Q: The target is LptC, a periplasmic lipopolysaccharide export protein from Saprospira: MKYPLFLGLLLLFCACENSMQDVKRFEGMANSSVEEATEVEMLYSDSAVVRMRLQAPLMQEDRDEKEPKRIFPDGVEVEFYGRDKQISSQLTALYAEYSEKKRFIVLQDSVVIHNSQGEQLETEELFWDERKNEIYSDKFVKVTTPTEVMQGYGFRSDIEFKNWEIDSLSGIFESSSLLKNPEF

The starting binder is a nanobody, numbered sequentially along its chain: QVQLVESGGGLAKPGGSLRLSCVATGTSFVSINMGWYRQAPGKDRELVAEIALDGSTDYADSVKGRFTISRDDAKNAVYLQMSDLKSEDTAVYYCNIFALEYVGGRSHLSDYWGQGTRVTVSS

Backbone model:
Amino acid sequence: MKYPLFLGLLLLFCACENSMQDVKRFEGMANSSVEEATEVEMLYSDSAVVRMRLQAPLMQEDRDEKEPKRIFPDGVEVEFYGRDKQISSQLTALYAEYSEKKRFIVLQDSVVIHNSQGEQLETEELFWDERKNEIYSDKFVKVTTPTEVMQGYGFRSDIEFKNWEIDSLSGIFESSSLLKNPEF
Amino acid sequence: QVQLVESGGGLAKPGGSLRLSCVATGTSFVSINMGWYRQAPGKDRELVAEIALDGSTDYADSVKGRFTISRDDAKNAVYLQMSDLKSEDTAVYYCNIFALEYVGGRSHLSDYWGQGTRVTVSS
Repeated sequence: MKYPLFLGLLLLFCACENSMQDVKRFEGMANSSVEEATEVEMLYSDSAVVRMRLQAPLMQEDRDEKEPKRIFPDGVEVEFYGRDKQISSQLTALYAEYSEKKRFIVLQDSVVIHNSQGEQLETEELFWDERKNEIYSDKFVKVTTPTEVMQGYGFRSDIEFKNWEIDSLSGIFESSSLLKNPEF
Repeated sequence: QVQLVESGGGLAKPGGSLRLSCVATGTSFVSINMGWYRQAPGKDRELVAEIALDGSTDYADSVKGRFTISRDDAKNAVYLQMSDLKSEDTAVYYCNIFALEYVGGRSHLSDYWGQGTRVTVSS
């Protein structure tokens, strides 16, 4: 009784459908000039001081295009450092695309940016225009501060997440209010 | 897919004017930056003018004060008004549309180029 059941499980594993799908994906990827890199880490330094660190599990780049695009299909994590060598803000997203020539980034799916003042933005999609040093979204956004949660549509900020605005504010709520006013 | 239709090139005399037009057609896209580049024989392609979604502009030094870029988002069109044309403006002019496309449930950055339109300035 134990041996027949064990053999039946092994036969089910040996009939993997994933191998056929993997072959198709591999052929598609191998049939292009697209290059992949895994476990990507990029450091930007100014005067020997690290200012930015980007990490991604996977990066794809098309080498045949005159204006190549970098794709991060498995997400990104970005740390920005202040002049004091401490992290000033952090950004995460589950997907990103970057145009180097246009100096423009789109970040999508569970986009979060958090600054050193305890403020956090959450949205579905965020644009980063490097030329203007701006970030913005046209989607629903939630900004959490130490005292408030603000919600609305549309968002604009500098890249340091210091001066920001929600375009169409739809709600303001207290953040964890119970211990914030201990005085009478 | 986004398709570009360019028009307005041709022959001009020095001091003359031309107006280039480029219309982007397609579904499920937004034009972020729209612009014009040019390439003269034996030279690299160079930016002539670019206009961002917020209306801010960037011009090559060689065309400042002579060329004006504009956009019409209702038509997905970009225009280059070229005035006081000089012989050094002779080139093939390429429309460029930097777009956000919605494909497969996700937004993607895409860069589209026109086929080029020739501008010749000669006496």

What is the site like?

A: The target's strands present hydrophobic Phe104, Val106 and Phe127 alongside acidic Glu97 and Glu125. Its helices add basic Lys102, Arg131 and Lys132, and its loops Glu67 and Asp138. All structures and outcomes here are computed predictions, not measurements.

Q: The first mutant has arginine in place of Leu53, a CDR2 residue without steady target contact. Is it predicted to strengthen or weaken binding?

A: To strengthen it, so it becomes the incumbent, the design to beat. Arg53 forms a salt bridge with the target's Asp138, probably supplying an attraction leucine cannot. The binder's Leu100 also gains contact with target Val106.

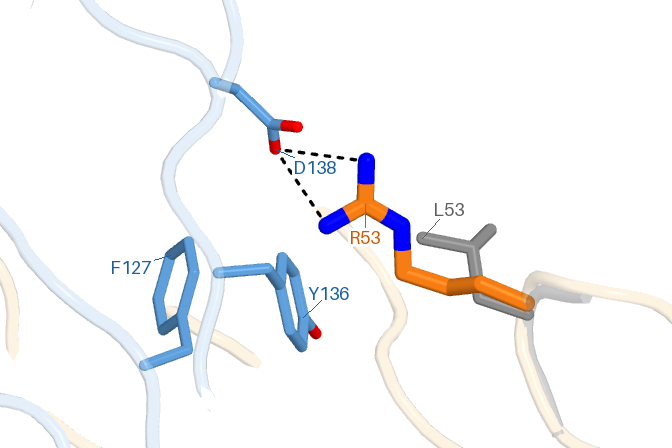
Arginine in place of Leu53, with the old side chain gray, the new one orange, and target Phe127, Tyr136 and Asp138 blue. In every panel, a dashed line is a polar contact in that particular model; the discussion ignores those that don't recur across predictions.

Q: CDR3's Asp111 rests against the target's like-charged Glu67. Is asparagine in place of Asp111 a predicted improvement?

A: No, a large step backward, with no reliable docking. Removing a repulsion should help, so the contacts leave this unexplained.

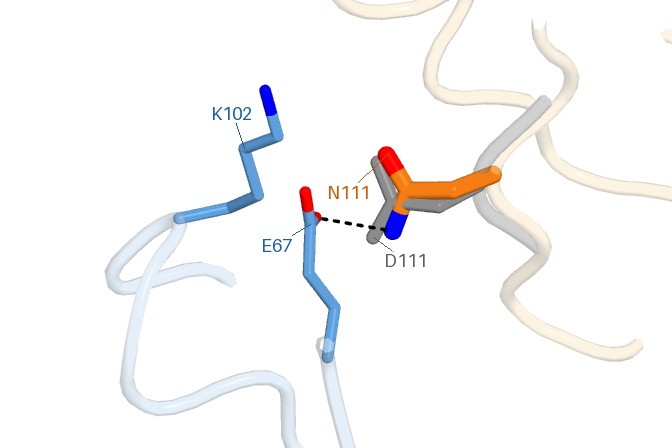
Asparagine in place of Asp111, with target Glu67 and Lys102.

Q: In CDR3, Asn96 hydrogen-bonds to target Lys102; Phe98 lies against target Ser99, Lys102 and Phe104; Arg106 meets target Tyr95 and Asp109; and Tyr112 has no steady contact. With histidine, arginine, glycine and valine in their respective places, is binding more or less avid?

A: Less avid, the predictions say. The binder docks differently, with Arg98 pairing with target Glu130 but near like-charged Arg103. Gly106 grazes target Glu41, while His96 and Val112 find no lasting partner. Losing the aromatic ring at 98 may contribute, though no substitution is isolated.

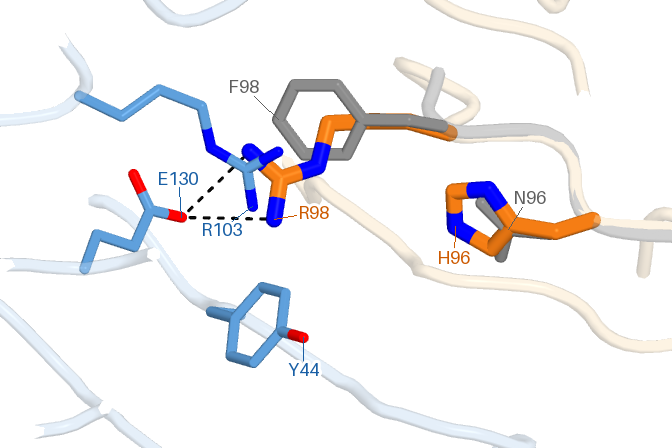
Arginine in place of Phe98 and histidine in place of Asn96, with the old binder overlaid on the new pose near target Tyr44, Arg103 and Glu130.

Q: Can serine in place of Asn96 and methionine in place of Phe98, both neighbors of target Lys102, out-bind the incumbent?

A: No, predicted binding falls far short, and no convincing pose emerges. Flexible methionine may be a poor stand-in for a flat ring, but serine could share the blame.

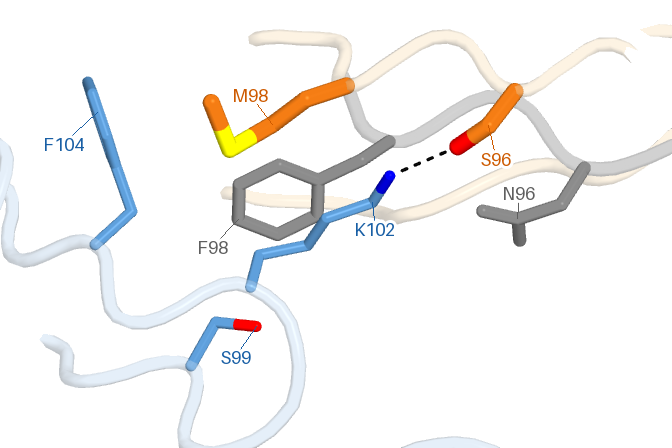
Methionine in place of Phe98 and serine in place of Asn96, with target Ser99, Lys102 and Phe104.

Q: The next mutant has leucine in place of Ile32, valine in place of Glu50, and isoleucine in place of both Ser56 and Arg106. The originals touch the target at Phe104, Lys102/Arg131, Lys132 and Tyr95/Asp109, respectively. Better or worse?

A: Much worse in prediction, without a dependable pose. Hydrocarbon side chains cannot keep the salt bridges and hydrogen bond, a plausible collective cause.

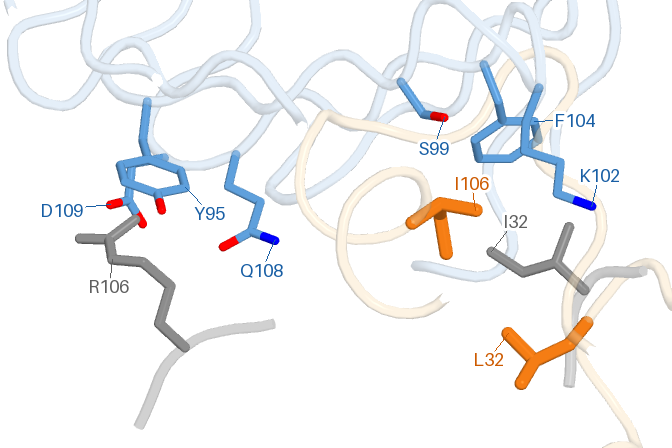
Isoleucine in place of Arg106 and leucine in place of Ile32, overlaid on the earlier pose near target Tyr95, Phe104 and Asp109.

Q: CDR2's Ser56 hydrogen-bonds to target Lys132. What would you anticipate from threonine in place of Ser56?

A: Essentially no change in predicted binding, so the incumbent stays. Thr56 only brushes Lys132, and the binder's Tyr37 loses its hydrogen bond to target Lys102. Neither bond seems essential.

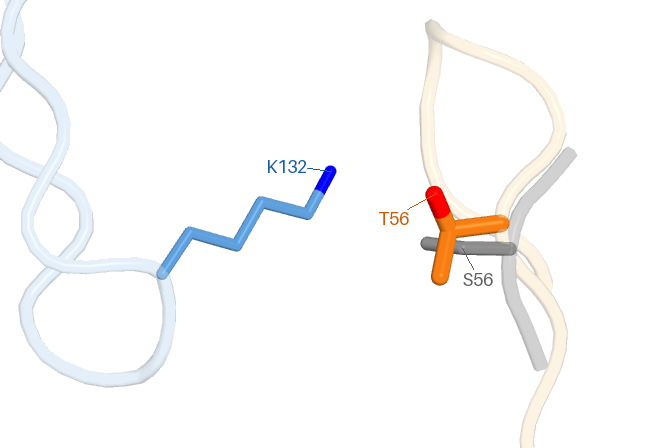
Threonine in place of Ser56, beside target Lys132.

Q: CDR1's Asn33 grazes target Arg131, while Arg106 contacts target Tyr95 and Asp109. Are aspartate in place of Asn33 and tyrosine in place of Arg106 predicted to strengthen or weaken binding?

A: To strengthen it, and both carry forward. Asp33 forms salt bridges with target Lys102 and Arg131, and Tyr106 settles against target Gln108. Other contacts rearrange, and Arg53's salt bridge disappears. An extra acid plausibly suits this basic patch, though either substitution could be responsible.

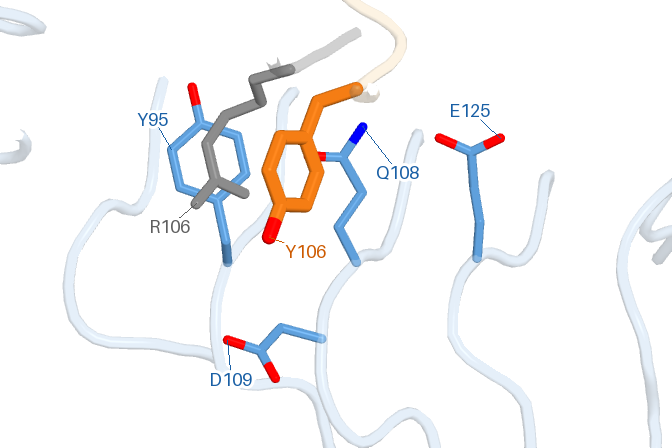
Tyrosine in place of Arg106, with target Tyr95, Gln108, Asp109 and Glu125.

Q: In CDR2, Glu50 pairs with target Lys102 and Arg131, and Asp54 with target Lys132. Do serine in place of Glu50 and glycine in place of Asp54 improve on the incumbent?

A: No, a major predicted setback. Neither new residue keeps a steady contact, the pose shifts, and Asp33 loses its bridge to target Lys102. The basic patch seems to need these acidic partners.

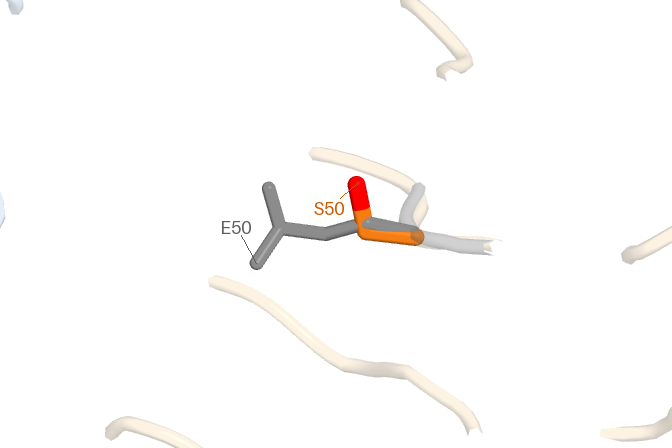
Serine in place of Glu50, with the old binder overlaid on the new pose and no target residue close enough to draw.

Q: Now take threonine in place of Asp33, leucine in place of Ala52, tyrosine in place of Arg53 and methionine in place of Asp54. The two acids engage the basic patch, Ala52 skims target Lys132, and Arg53 currently lacks a steady partner. More or less avid?

A: Far less avid, by prediction. In a shifted pose, Leu52 meets target Lys132, Tyr53 reaches target Phe127, Tyr136 and Asp138, and Met54 touches target Tyr136 and Arg156. Thr33 hardly reaches target Arg131. The added packing apparently cannot repay the lost salt bridges.

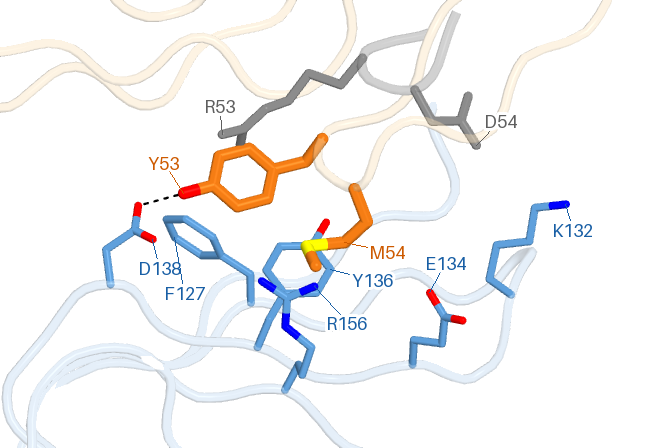
Tyrosine in place of Arg53 and methionine in place of Asp54, with target Phe127, Lys132, Tyr136, Asp138 and Arg156.

Q: CDR1's Ile32 sits on target Phe104. CDR3's Ser107 hydrogen-bonds to target Gln108 and Glu125 and touches Phe127. Can tryptophan in place of Ile32 and glutamate in place of Ser107 beat the incumbent?

A: No, they are predicted to fall far short. The binder docks another way, with Trp32 unengaged and Glu107 at target Met42, Leu43 and Arg70. Added bulk, or an acid facing target Glu125, may spoil the original fit.

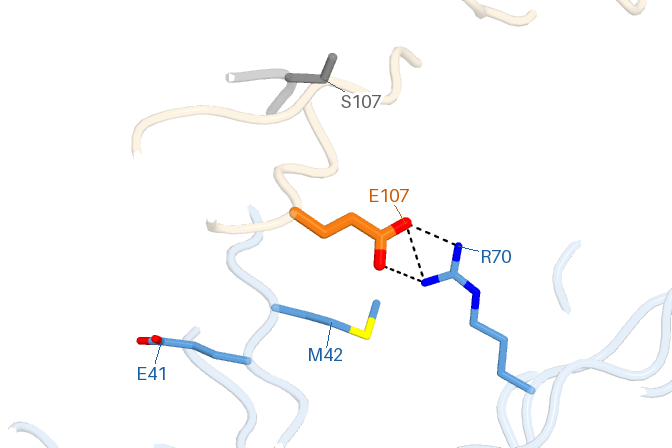
Glutamate in place of Ser107, with the old binder overlaid on the new pose near target Glu41, Met42 and Arg70.

Q: Consider glutamate in place of Ser56, serine in place of Tyr106, lysine in place of His108 and asparagine in place of Leu109. The first three originals contact target Lys132, Gln108 and Glu97, respectively. Leu109 bonds through its backbone to target Lys69 and Glu97 and nestles among residues including Phe104 and Val106. Better or worse?

A: Predicted to be much worse, with no trustworthy pose. Polar asparagine in leucine's largely hydrophobic seat is one suspect among the four.

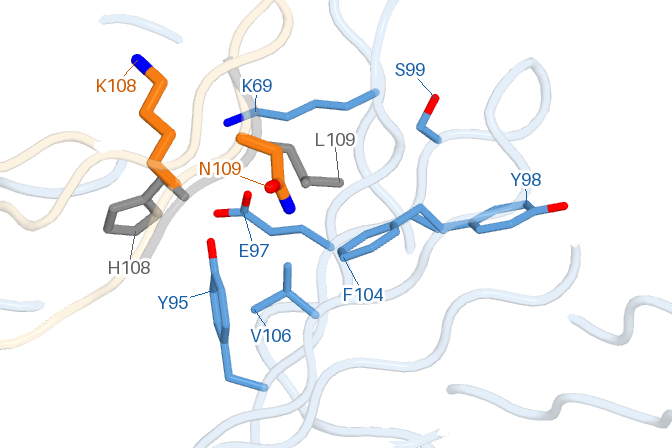
Asparagine in place of Leu109 and lysine in place of His108, overlaid on the earlier pose near target Glu97, Phe104 and Val106.

Q: Phe98 and Leu109 both lean on target Ser99 and Phe104. What would you expect from methionine in place of Phe98 and tyrosine in place of Leu109?

A: A steep predicted decline, again without reliable docking. Shape probably matters here as well as hydrophobicity, though the two effects cannot be separated.

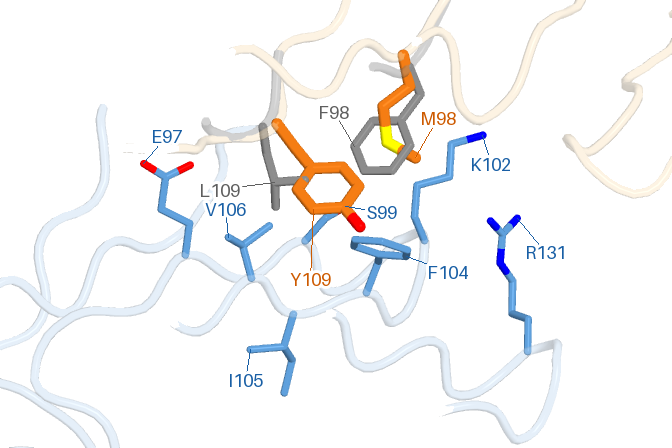
Tyrosine in place of Leu109 and methionine in place of Phe98, overlaid on the earlier pose near target Ser99, Phe104 and Val106.

Q: Ser107 hydrogen-bonds to target Gln108 and Glu125, and His108 to target Glu97. Do tyrosine in place of Ser107 and glutamine in place of His108 strengthen or weaken predicted binding?

A: They weaken it greatly, leaving the pose uncertain. Tyrosine may crowd a stretch where the binder's backbone approaches the target closely, or histidine may be missed.

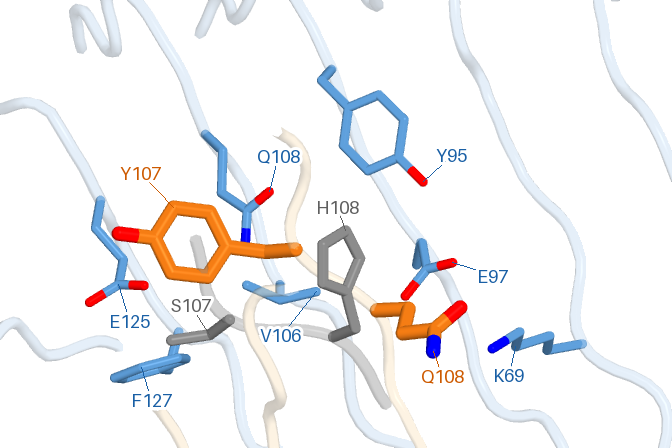
Tyrosine in place of Ser107 and glutamine in place of His108, with target Glu97, Gln108, Glu125 and Phe127.

Q: Are valine in place of Ile32, on target Phe104, and glycine in place of Asp33, at target Lys102 and Arg131, an improvement?

A: No, a large predicted step backward. Val32 still touches Phe104, but Gly33 loses contact, the pose shifts, and Glu50 releases target Lys102. The missing acid is the likelier cause.

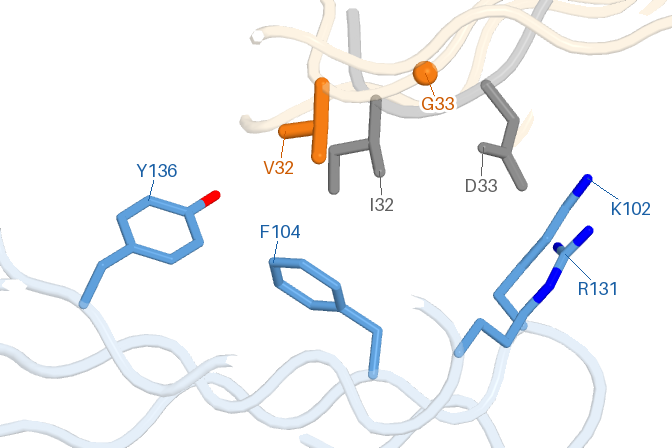
Valine in place of Ile32 and glycine in place of Asp33, with target Lys102, Phe104 and Arg131.

Q: With only alanine in place of Ser107, which contacts target Gln108, Glu125 and Phe127, is binding more or less avid?

A: Much less avid, as modelled. Ala107 holds no steady contact, the pose shifts, and Asp33 parts from target Lys102. In this setting, serine's hydroxyl seems to help position the loop.

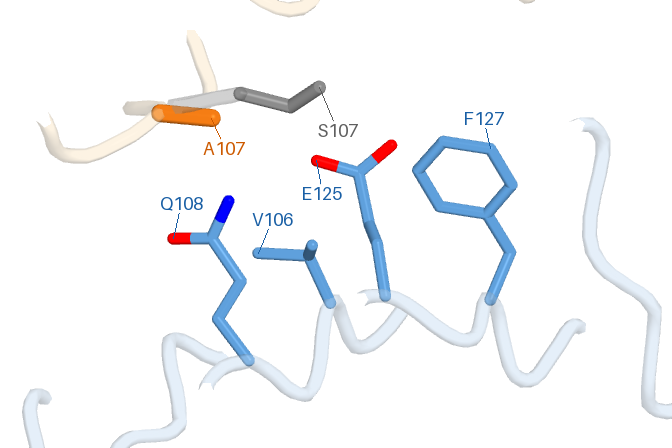
Alanine in place of Ser107, with target Val106, Gln108, Glu125 and Phe127.

Q: Another mutant combines alanine in place of that same Ser107 with isoleucine in place of Val30, tyrosine in place of Asn96 and valine in place of Leu100. Val30 and Asn96 lack steady contacts, and Leu100 rests on target Phe127. Can it out-bind the incumbent?

A: Yes, it is predicted to, and all four substitutions stay. In a shifted pose, Ala107 bonds through its backbone to target Tyr95 and Gln108 and touches Val106. Val100 keeps target Phe127, while Ile30 and Tyr96 make only glancing contacts. The binder's Tyr102 now hydrogen-bonds to target Glu125, perhaps taking over serine's role, and Arg53 regains target Asp138. Alanine's effect evidently depends on its companions.

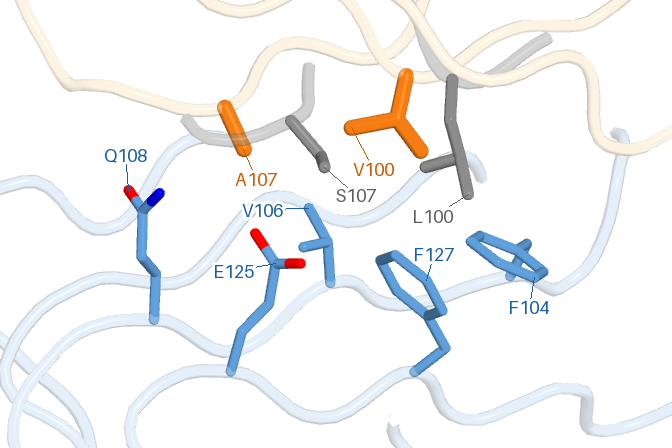
Alanine in place of Ser107 and valine in place of Leu100, with target Val106, Gln108, Glu125 and Phe127.

Q: Which design is best overall?

A: That last mutant, with a confidently modelled interface and far better predicted binding than the start: QVQLVESGGGLAKPGGSLRLSCVATGTSFISIDMGWYRQAPGKDRELVAEIARDGSTDYADSVKGRFTISRDDAKNAVYLQMSDLKSEDTAVYYCYIFAVEYVGGYAHLSDYWGQGTRVTVSS

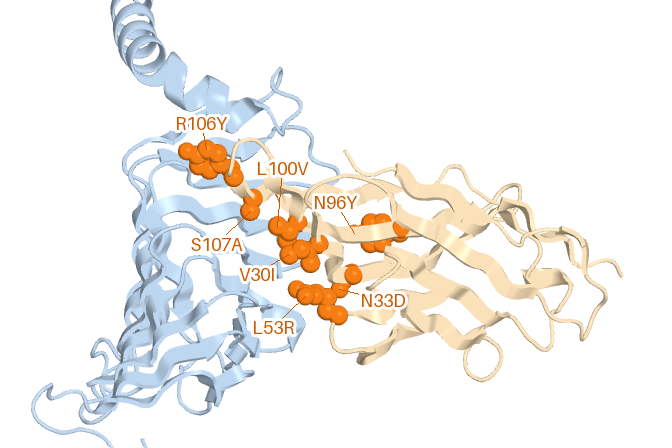
The final complex, with the target pale blue, the binder pale orange, and side chains that differ from the start as orange spheres.

Q: What does this target want from a binder?

A: The predictions favor acids at binder positions 33, 50 and 54, facing the target's Lys102, Arg131 and Lys132, and arginine at 53, within reach of its Asp138. They favor the binder's Ile32, Phe98 and Leu109 around target Phe104, and an aliphatic residue at 100 against target Phe127.

Along the target's strands, they favor the binder's Tyr106 and His108, backbone hydrogen bonds from 107 and 109, and a small residue at 107, with a hydroxyl there or on Tyr102 to meet target Glu125. They disfavor stripping the acids, reshaping the hydrophobic cluster, enlarging position 107, or swapping the binder's Asp111 for asparagine, despite its like-charged neighbor.